The target is a GIY-YIG domain-containing protein from the Patescibacteria group, and the chain shown may be a single domain of it.

Target sequence: MCRDHWFVYMLRCADGSLYTDVTDDVEGAIHDHNNGGGTAYTRTRQPVFLTYSEEYMNRRDAQRRAASIRRLKRAEKERLLVVANLSALEGPATA

Starting antibody Fv: VH: QVQLQESGPGLVKPSETLSLTCTVSGGSGTLARILWTWIRQSPGKGLEWIGHINQHGNTAYNPSLKSRLTISIDTSKTQFSLKLSSVTAADTAIYYCVRLIVEFFSAIWGQGTMVTVSS VL: DIQMTQSPSSLSASVGDRVTITCQASQDVGIYVNWYQQKPGKAPKLLIYDASTLETGVPSRFSGSGSGTDFTFTISSLQPEDIATYFCQHLYRGRSAFGGGTKVEIK

The predicted pose of the binder on its target:
């Protein structure tokens, strides 16, 4: 049986900044961010690209992790992308 | 205060499978992303990264070992393991398990365990 | 597959000397190079991460620099307790490799 999956994801924005959010549909979220359906932050920074994701079994845990990531310094976020993103070695980061 | 301890047979016969377990005790309940890591050290090759596994079972392996290598994690027992098949004398080394926290960099090493491959 | 080439493999210097060790990565690894000190019978001890950031409690005579492919580790004034083998490591895109090590001895 498939179970609900939640993702913490990070986008690289056009200005080089990093955006963190939570979704159950990573492809849909990226589409929305790039087609005017994103947030105030991402609407002015299109196009955006998925650079990192983490999988969770429930929304609450994903939201807590996303809040933790948002509090990181820029250098700490960059290290997370570069060092901890094992899925980047397997191909493009996707859900 | 997290502690890591390697365990497994210290002697393995050529062509057999080397199998080690790292038992993790203690912990802070961190939300940080952790890479559960195996590293070995031998007189001939020095320090050699074997591979990582994260909490979700995603792995990265040293390309030179990948065809013989399995790293796995059992979060219910707070353990992760190493299996290296078809061993030779070249696999004789001290094996370390290491917990890496990435975003605010931290590395906690086990004590190491000697594994000898010999008839 | 990114290799780290470390030099020299060994050196001998007097107390108070400046010691320099280099590592070259086969590909651009950004700043993501660490330096370790290892004494006989012990696991490596982290001294420097992200090329130049000192780990807490590490004496200021240790330093690192570099980015991309060329990295340098320096002991500004060698002390007797600095006798050890030193290793560089990249940790980049979920993979890692170590340099061959540099054994540092007192003359």
């Amino acid at each position: 049986m498939c179970r609900d999956h939640w993702f913490v994801y990070m986008l690289r924005c056009a200005d080089g900044s990093l955006y963190t959010d939570v979704t159950d549909d990573v492809e849909g979220a990226i589409h929305d961010h790039n087609n005017g359906g994103g947030t105030a932050y991402t609407r002015t920074r299109q196009p955006v690209f998925l650079t990192y994701s983490e999988e969770y079994m429930n929304r609450r845990d994903a939201q807590r992790r996303a809040a933790s990531i948002r509090r990181l310094k820029r250098a700490e976020k960059e290290r997370l992308l570069v060092v901890a993103n094992l899925s980047a070695l397997e191909g493009p980061a996707t859900a | 205060q997290v502690q890591l301890q390697e365990s497994g047979p210290g002697l393995v016969k050529p062509s057999e499978t080397l199998s080690l377990t790292c038992t993790v005790s203690g912990g802070s309940g961190t939300l940080a992303r952790i890479l559960w890591t195996w590293i070995r050290q031998s007189p001939g090759k020095g320090l050699e990264w074997i591979g990582h596994i994260n909490q979700h079972g995603n792995t990265a392996y040293n390309p030179s070992l990948k065809s013989r290598l399995t790293i796995s994690i059992d979060t219910s027992k707070t353990q992760f393991s190493l299996k290296l098949s078809s061993v030779t004398a070249a696999d004789t080394a001290i094996y370390y398990c290491v917990r890496l926290i990435v975003e605010f960099f931290s590395a906690i090493w086990g004590q190491g365990t000697m594994v000898t491959v010999s008839s | 597959d990114i290799q780290m080439t470390q030099s020299p493999s060994s050196l001998s210097a007097s107390v108070g000397d400046r010691v320099t060790i280099t590592c070259q990565a086969s590909q651009d690894v950004g700043i993501y190079v660490n330096w370790y000190q290892q004494k006989p019978g012990k696991a490596p001890k982290l001294l420097i991460y992200d090329a130049s950031t000192l780990e807490t409690g590490v004496p200021s005579r240790f330093s690192g620099s570099g980015s991309g492919t060329d990295f340098t580790f320096t002991i500004s004034s060698l002390q007797p307790e600095d006798i050890a083998t030193y290793f560089c490591q990249h940790l980049y895109r979920g993979r890692s490799a170590f340099g061959g090590g540099t054994k540092v001895e007192i003359k």

Everything below, the structures and the verdicts on binding alike, is computed from modelled complexes and the scores of their interfaces; nothing has been measured.

## Step 1: H:L35Y

H:L35Y is expected to hurt binding badly compared with the starting design, which remains the current lead. H: marks the binder's heavy chain and L: its light chain, with residues numbered sequentially along each; residues without a prefix belong to the target. H:Leu35 sits in CDR-H1 and rests against target Leu86, one oily side chain on another. With tyrosine there, the model no longer settles on a reliable placement, so no replacement contact can be described. A likely reason is size: the bulkier, more polar tyrosine may not fit where leucine did.

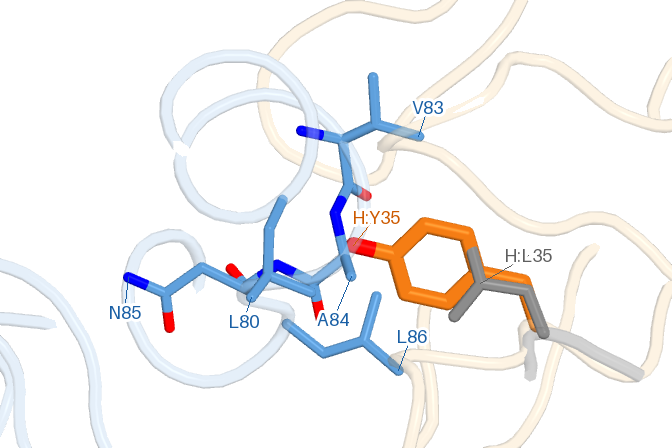
H:L35Y laid onto the earlier design's pose, old side chain gray, new one orange, and target residues Leu80, Val83, Ala84, Asn85 and Leu86 blue. The close-ups each come from a single predicted structure, whose polar contacts are dashed; some don't hold up in repeat predictions, and the text doesn't count them.

## Step 2: L:G94R

L:G94R is expected to hurt, though less severely than the previous edit, and the current lead stands. L:Gly94 lies in CDR-L3, where it only grazes a cluster of apolar target residues: Val82, Val83, Leu86 and Leu89. Glycine asks for almost no space there. Arginine brings a long, charged side chain to the same spot, and the predicted complex loses its definition. Probably the charge and bulk are poorly suited to such oily surroundings.

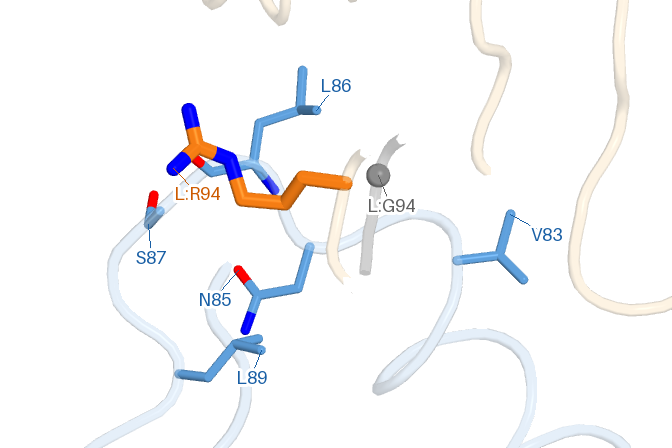
L:G94R in close-up, with target residues Val83, Asn85, Leu86, Ser87 and Leu89.

## Step 3: H:F105Y

With H:F105Y, binding is expected to stay about the same, so the edit is not carried forward. H:Phe105, in CDR-H3, lies against target Arg79. Tyrosine keeps the aromatic ring and adds a hydroxyl, yet its modelled contact with Arg79 is much lighter. That the prediction hardly moves suggests this contact carries little weight by itself.

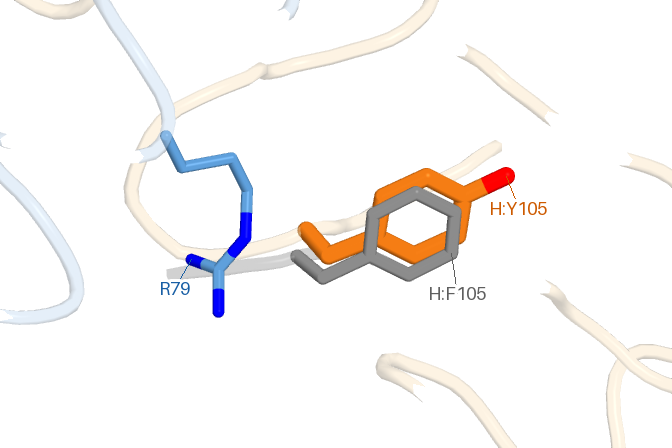
H:F105Y in close-up beside target residue Arg79.

## Step 4: H:R33L

H:R33L is expected to help, and it becomes part of the current lead. On paper the edit gives up a lot. H:Arg33, in CDR-H1, forms a salt bridge with target Glu54 and a hydrogen bond to Tyr56, as well as packing against Glu54, Leu80 and Ala84. Leucine keeps only the packing on Leu80 and Ala84. But H:Arg33 also sits close to target Arg65, which carries the same charge, and relief from that repulsion may outweigh the lost polar contacts. Nearby, H:His56 now packs on Tyr56 instead of Glu55, and L:Tyr32 gains contact with Val83.

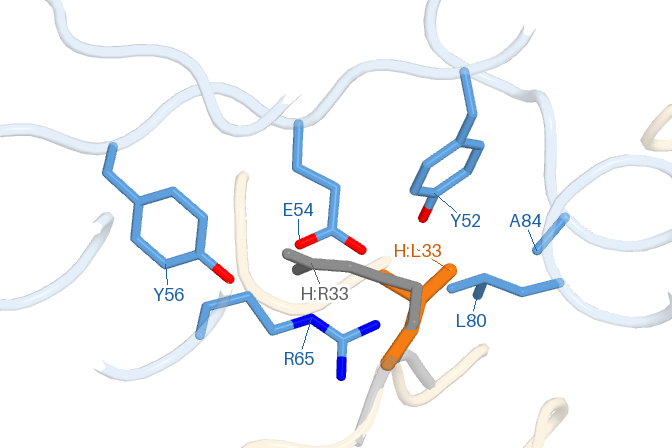
H:R33L in close-up, with target residues Tyr52, Glu54, Tyr56, Arg65, Leu80 and Ala84.

## Step 5: H:F105L

H:F105L is expected to make little difference against the current lead, and it is left out for now. Here the same CDR-H3 position loses its aromatic ring altogether. Leucine still packs on target Arg79, as phenylalanine does. Taken with the tyrosine edit, this suggests that the position does not depend on an aromatic side chain.

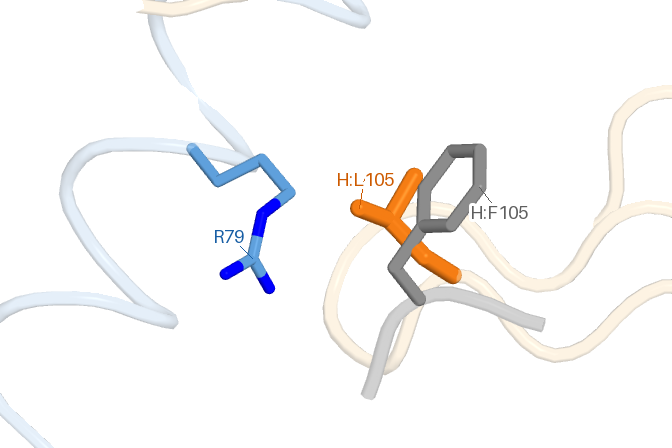
H:F105L in close-up beside target residue Arg79.

## Step 6: H:L35N, H:H56L and H:V102E

Together, H:L35N, H:H56L and H:V102E are expected to hurt badly; none is kept. In the current lead, H:Leu35 lightly touches target Leu86. H:His56, in CDR-H2, uses its side chain to hydrogen-bond to the backbone of Glu55, and it also bonds to and packs on Tyr56. H:Val102, in CDR-H3, packs on Arg79, Leu80, Val83 and Ala84, while its backbone hydrogen-bonds to Arg79. The altered design has no dependable predicted placement. Putting a charged glutamate among largely apolar neighbors is a plausible contributor, but the three edits cannot be separated.

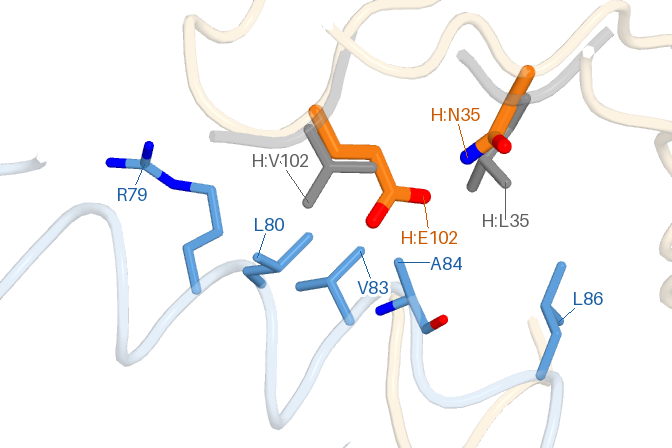
H:V102E and H:L35N laid onto the earlier design's pose, with target residues Arg79, Leu80, Val83, Ala84 and Leu86.

## Step 7: L:Y92F

Little change is expected from L:Y92F, and the current lead keeps its tyrosine. L:Tyr92 sits in CDR-L3 and packs on target Val82. Phenylalanine differs only in lacking the hydroxyl, and it makes the same contact. The likely reading is that the ring matters more here than the polar group, since valine's side chain offers nothing for a hydroxyl to bond with.

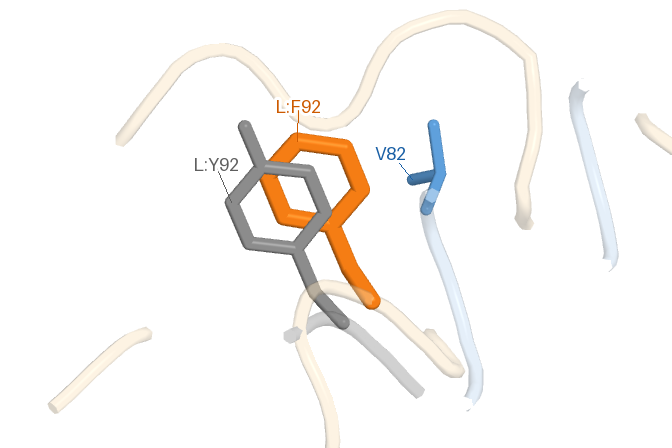
L:Y92F in close-up beside target residue Val82.

## Step 8: H:L33Y, H:E103R and L:Y49Q

The combination of H:L33Y, H:E103R and L:Y49Q is expected to hurt badly, and it is set aside. H:Leu33 packs on target Leu80 and Ala84. H:Glu103, in CDR-H3, forms a salt bridge with Arg65, packs on Leu72 and Glu76, and hydrogen-bonds through its backbone to Arg79. L:Tyr49, a framework residue, makes only slight contact with Arg79. None of the replacements can be placed with confidence. The charge reversal at H:103 is the most obvious suspect, as it would set arginine against arginine, though no edit here is tested alone.

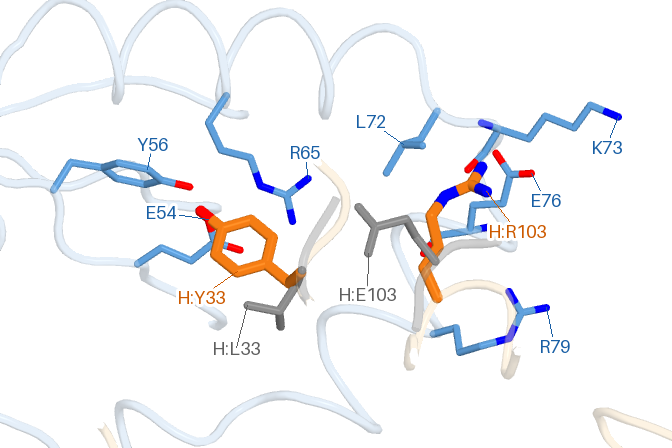
H:E103R and H:L33Y laid onto the earlier design's pose, with target residues Glu54, Tyr56, Arg65, Leu72, Lys73, Glu76 and Arg79.

## Step 9: L:L91F

L:L91F is expected to leave binding about where it was, so leucine stays in the current lead. L:Leu91, in CDR-L3, packs on target Val83; phenylalanine reaches both Val83 and Arg79. The whole binder shifts in the model, however. H:Leu33 and H:Leu35 now pack on Val83, and the side chain of H:Asn54 hydrogen-bonds to that residue's backbone. In exchange, H:Leu31 loses its packing on Arg64 and Ser68, and H:His56 its packing on Tyr56. Contacts gained and lost may roughly cancel.

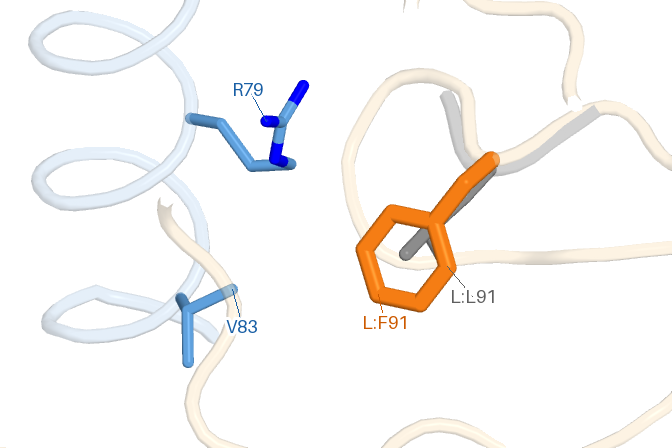
L:L91F, with the old binder laid onto the new pose, beside target residues Arg79 and Val83.

## Step 10: H:L35R, H:F105E and L:Y32L

H:L35R, H:F105E and L:Y32L, made together, are expected to hurt badly, and the current lead is unchanged. H:Leu35 still makes light contact with target Leu86, H:Phe105 packs on Arg79, and L:Tyr32, in CDR-L1, packs on Arg79, Val82 and Val83. After the edits the model gives no trustworthy arrangement. Glutamate at H:105 might have been hoped to pair with Arg79, but no such bridge can be read from the prediction. Introducing a charge at H:35, beside an oily leucine, may be part of the trouble; the blame cannot be divided further.

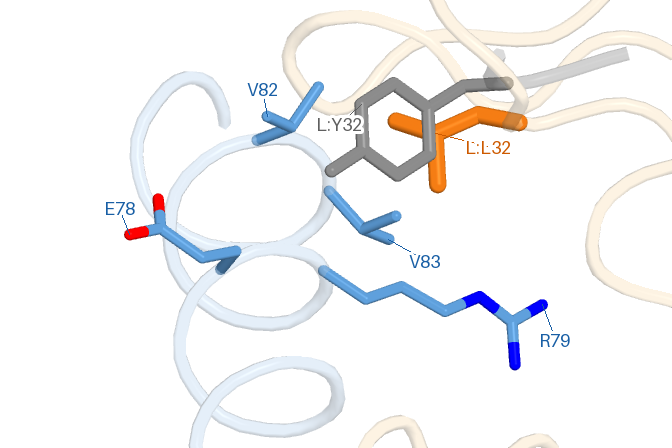
L:Y32L in close-up, with target residues Glu78, Arg79, Val82 and Val83.

## Step 11: H:N58S

H:N58S is expected to be nearly neutral and is not adopted. H:Asn58 lies in CDR-H2 and packs on target Leu86. Serine, shorter but still polar, makes only faint contact there. The small effect suggests that asparagine was contributing little, as one might expect of a polar side chain against leucine.

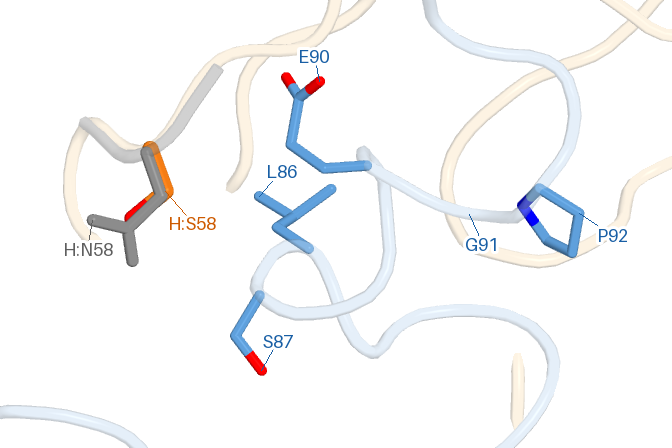
H:N58S in close-up, with target residues Leu86, Ser87, Glu90, Gly91 and Pro92.

## Step 12: H:H56F

H:H56F is expected to help, and phenylalanine is carried forward in the current lead. The histidine it replaces has hydrogen bonds to the backbone of target Glu55 and to Tyr56, along with packing on Tyr56. Phenylalanine gives up both bonds and packs on Glu54 and Tyr56 instead. An aromatic, apolar side chain probably suits the neighboring tyrosine ring well enough to repay the loss. L:Tyr49 also gains packing on Arg79.

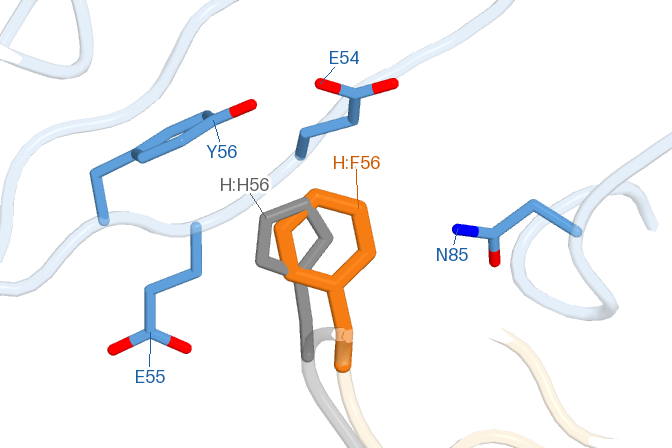
H:H56F in close-up, with target residues Glu54, Glu55, Tyr56 and Asn85.

## Step 13: H:A32G, H:N58R and H:F105L

As a set, H:A32G, H:N58R and H:F105L are expected to help, and all three enter the current lead. H:Ala32, in CDR-H1, only brushes target Arg65, and glycine does the same. H:Asn58 has no lasting contact in this lead, whereas arginine packs on Leu89. H:Leu105 packs on Arg79 just as phenylalanine did. Elsewhere there are losses: the backbone hydrogen bonds from H:Leu31 to Arg65 and from H:Val102 to Arg79, and the packing of H:Glu103 on Glu76. The longer reach of arginine at H:58 may account for some of the gain, but the set does not isolate it.

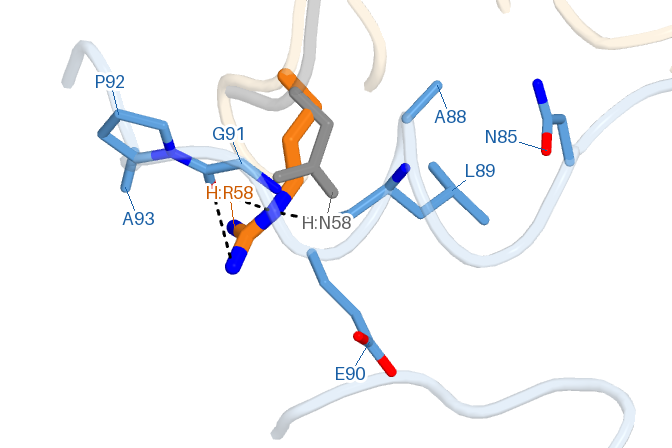
H:N58R in close-up, with target residues Asn85, Ala88, Leu89, Glu90, Gly91, Pro92 and Ala93.

## Step 14: H:N54D, H:S106D and L:R95S

H:N54D, H:S106D and L:R95S together are expected to help, and all are carried forward. Their own contacts do not show why. H:Asn54, in CDR-H2, only skims target Leu89, and aspartate holds no steady contact. H:106, in CDR-H3, and L:95, in CDR-L3, have none before or after. The one recorded gain lies elsewhere: the side chain of H:Arg58 now hydrogen-bonds to the backbone of Ser53. Whether that accounts for the improvement, and which edit matters, remains open.

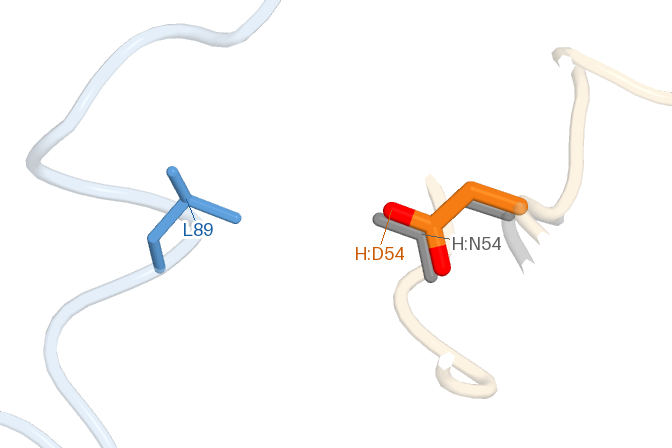
H:N54D in close-up beside target residue Leu89.

## Step 15: H:F104R, L:Y32E and L:L91K

H:F104R, L:Y32E and L:L91K are expected, as a group, to hurt, and the current lead is retained. H:Phe104, in CDR-H3, packs on target Leu72 and Glu76; arginine swaps this for a salt bridge with Glu76. On the light chain, L:Tyr32 gives up its packing on Arg79 and Val82, and L:Leu91 its packing on Val83, with neither replacement finding a stable partner. The pose shifts too. H:Leu33 and H:Leu35 gain Val83 and H:Ala60 gains Leu86, while H:Leu31 loses Ser68, H:Arg58 loses Leu89 and L:Tyr92 loses Val82. The new salt bridge apparently does not make up for the packing lost across the interface.

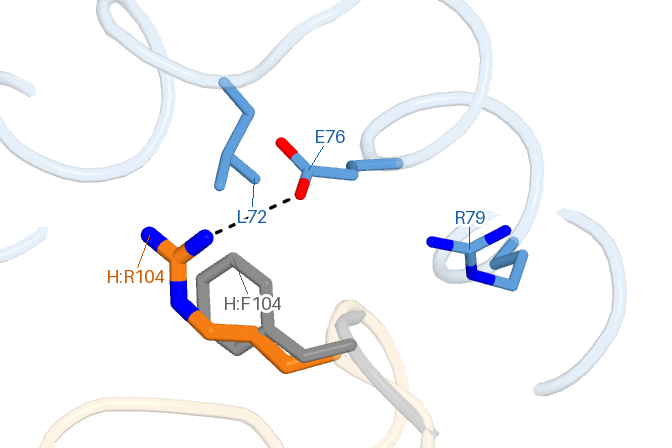
H:F104R in close-up, with target residues Leu72, Glu76 and Arg79.

## Step 16: H:L31P

For H:L31P, binding is expected to be about the same, and leucine is kept. H:Leu31, in CDR-H1, packs on target Arg64 and Ser68. Proline is smaller and just touches Ser68. Since so much of the contact goes at so little predicted cost, it probably adds little: neither target residue is a natural partner for an oily side chain.

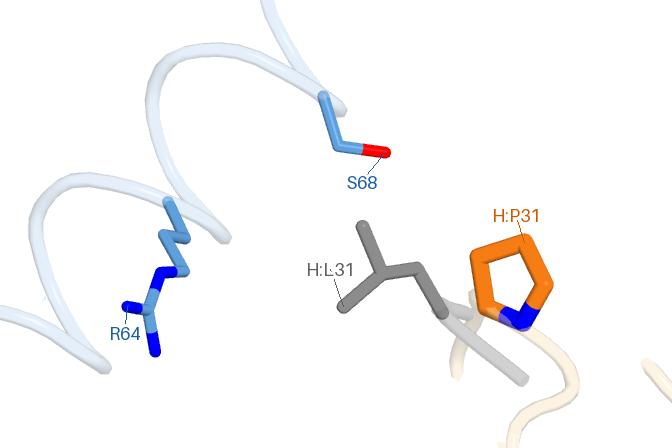
H:L31P in close-up, with target residues Arg64 and Ser68.

## Step 17: L:L91Y

L:L91Y is expected to change little, so the current lead keeps L:Leu91. Tyrosine retains the packing on target Val83 and adds Arg79, much as phenylalanine did. H:Leu35 also gains Val83, and H:Val102 gains Leu80. Against that, H:Leu31 loses Ser68 and L:Tyr92 loses Val82. Once more, a larger ring appears to trade contacts rather than add to them overall.

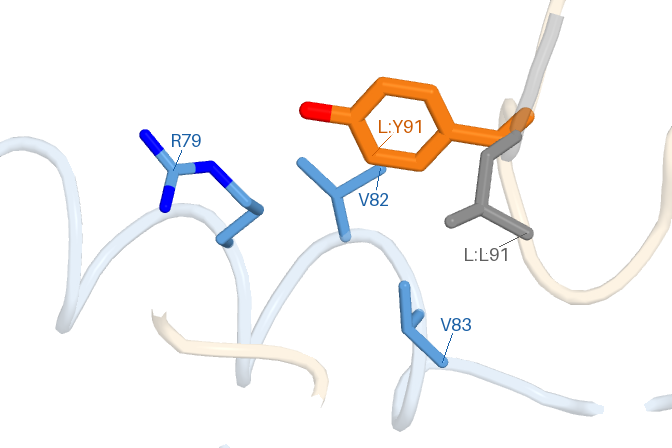
L:L91Y in close-up, with target residues Arg79, Val82 and Val83.

## The best design and what the target wants

The best design overall is the lead set in Step 14. It carries H:A32G, H:R33L, H:N54D, H:H56F, H:N58R, H:F105L, H:S106D and L:R95S, and is expected to bind far better than the starting antibody.

Best design: VH: QVQLQESGPGLVKPSETLSLTCTVSGGSGTLGLILWTWIRQSPGKGLEWIGHIDQFGRTAYNPSLKSRLTISIDTSKTQFSLKLSSVTAADTAIYYCVRLIVEFLDAIWGQGTMVTVSS VL: DIQMTQSPSSLSASVGDRVTITCQASQDVGIYVNWYQQKPGKAPKLLIYDASTLETGVPSRFSGSGSGTDFTFTISSLQPEDIATYFCQHLYRGSSAFGGGTKVEIK

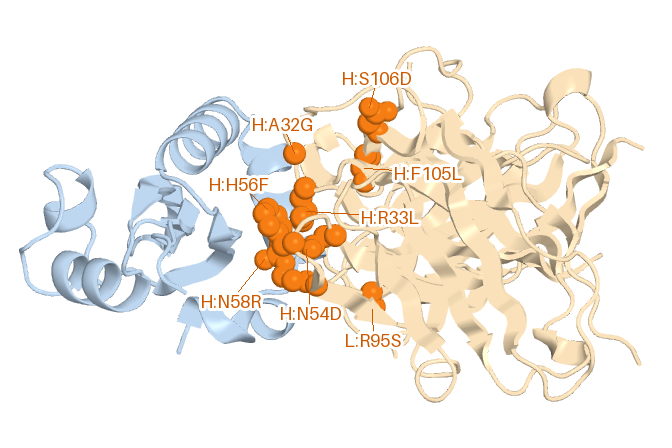
The whole final complex, target pale blue and binder pale orange, with the side chains that differ from the start as orange spheres.

The predictions favor an apolar center with charges matched around it. At H:33, leucine suits target Leu80 and Ala84 better than arginine, even at the cost of a salt bridge; tyrosine was tried only within a failing set. H:56 favors phenylalanine, which packs on Glu54 and Tyr56. Leucine there failed only in company, so it is not ruled out. H:35 is best left as leucine: tyrosine alone is expected to hurt badly, and asparagine and arginine appear only in poor combinations.

In CDR-H3, H:Val102 packs on Arg79 and Val83, H:Phe104 on Leu72 and Glu76, and H:Glu103 pairs with Arg65. Changes to these residues came only in groups that fared poorly, so keeping them is prudent rather than proven. H:105 is tolerant, with phenylalanine, tyrosine and leucine nearly equivalent; glutamate there is untested alone.

On the light chain, L:91 accepts leucine, phenylalanine or tyrosine against Val83, while lysine belongs to a losing set. L:92 needs a ring on Val82, with or without the hydroxyl, as far as the one edit there shows. L:Tyr32 is worth keeping, since both sets that replaced it did worse. L:94 should stay glycine, because arginine alone is expected to hurt. L:Asp50, which was never varied, offers a salt bridge to Arg79.

At the rim, arginine at H:58 is promising, with contacts to Leu89 and Ser53, but its benefit is not isolated. The same doubt covers H:A32G, H:N54D, H:S106D and L:R95S. Above all, the predictions favor avoiding a positive charge near Arg65, bulk at H:35 or L:94, and any polar contact bought by giving up good packing.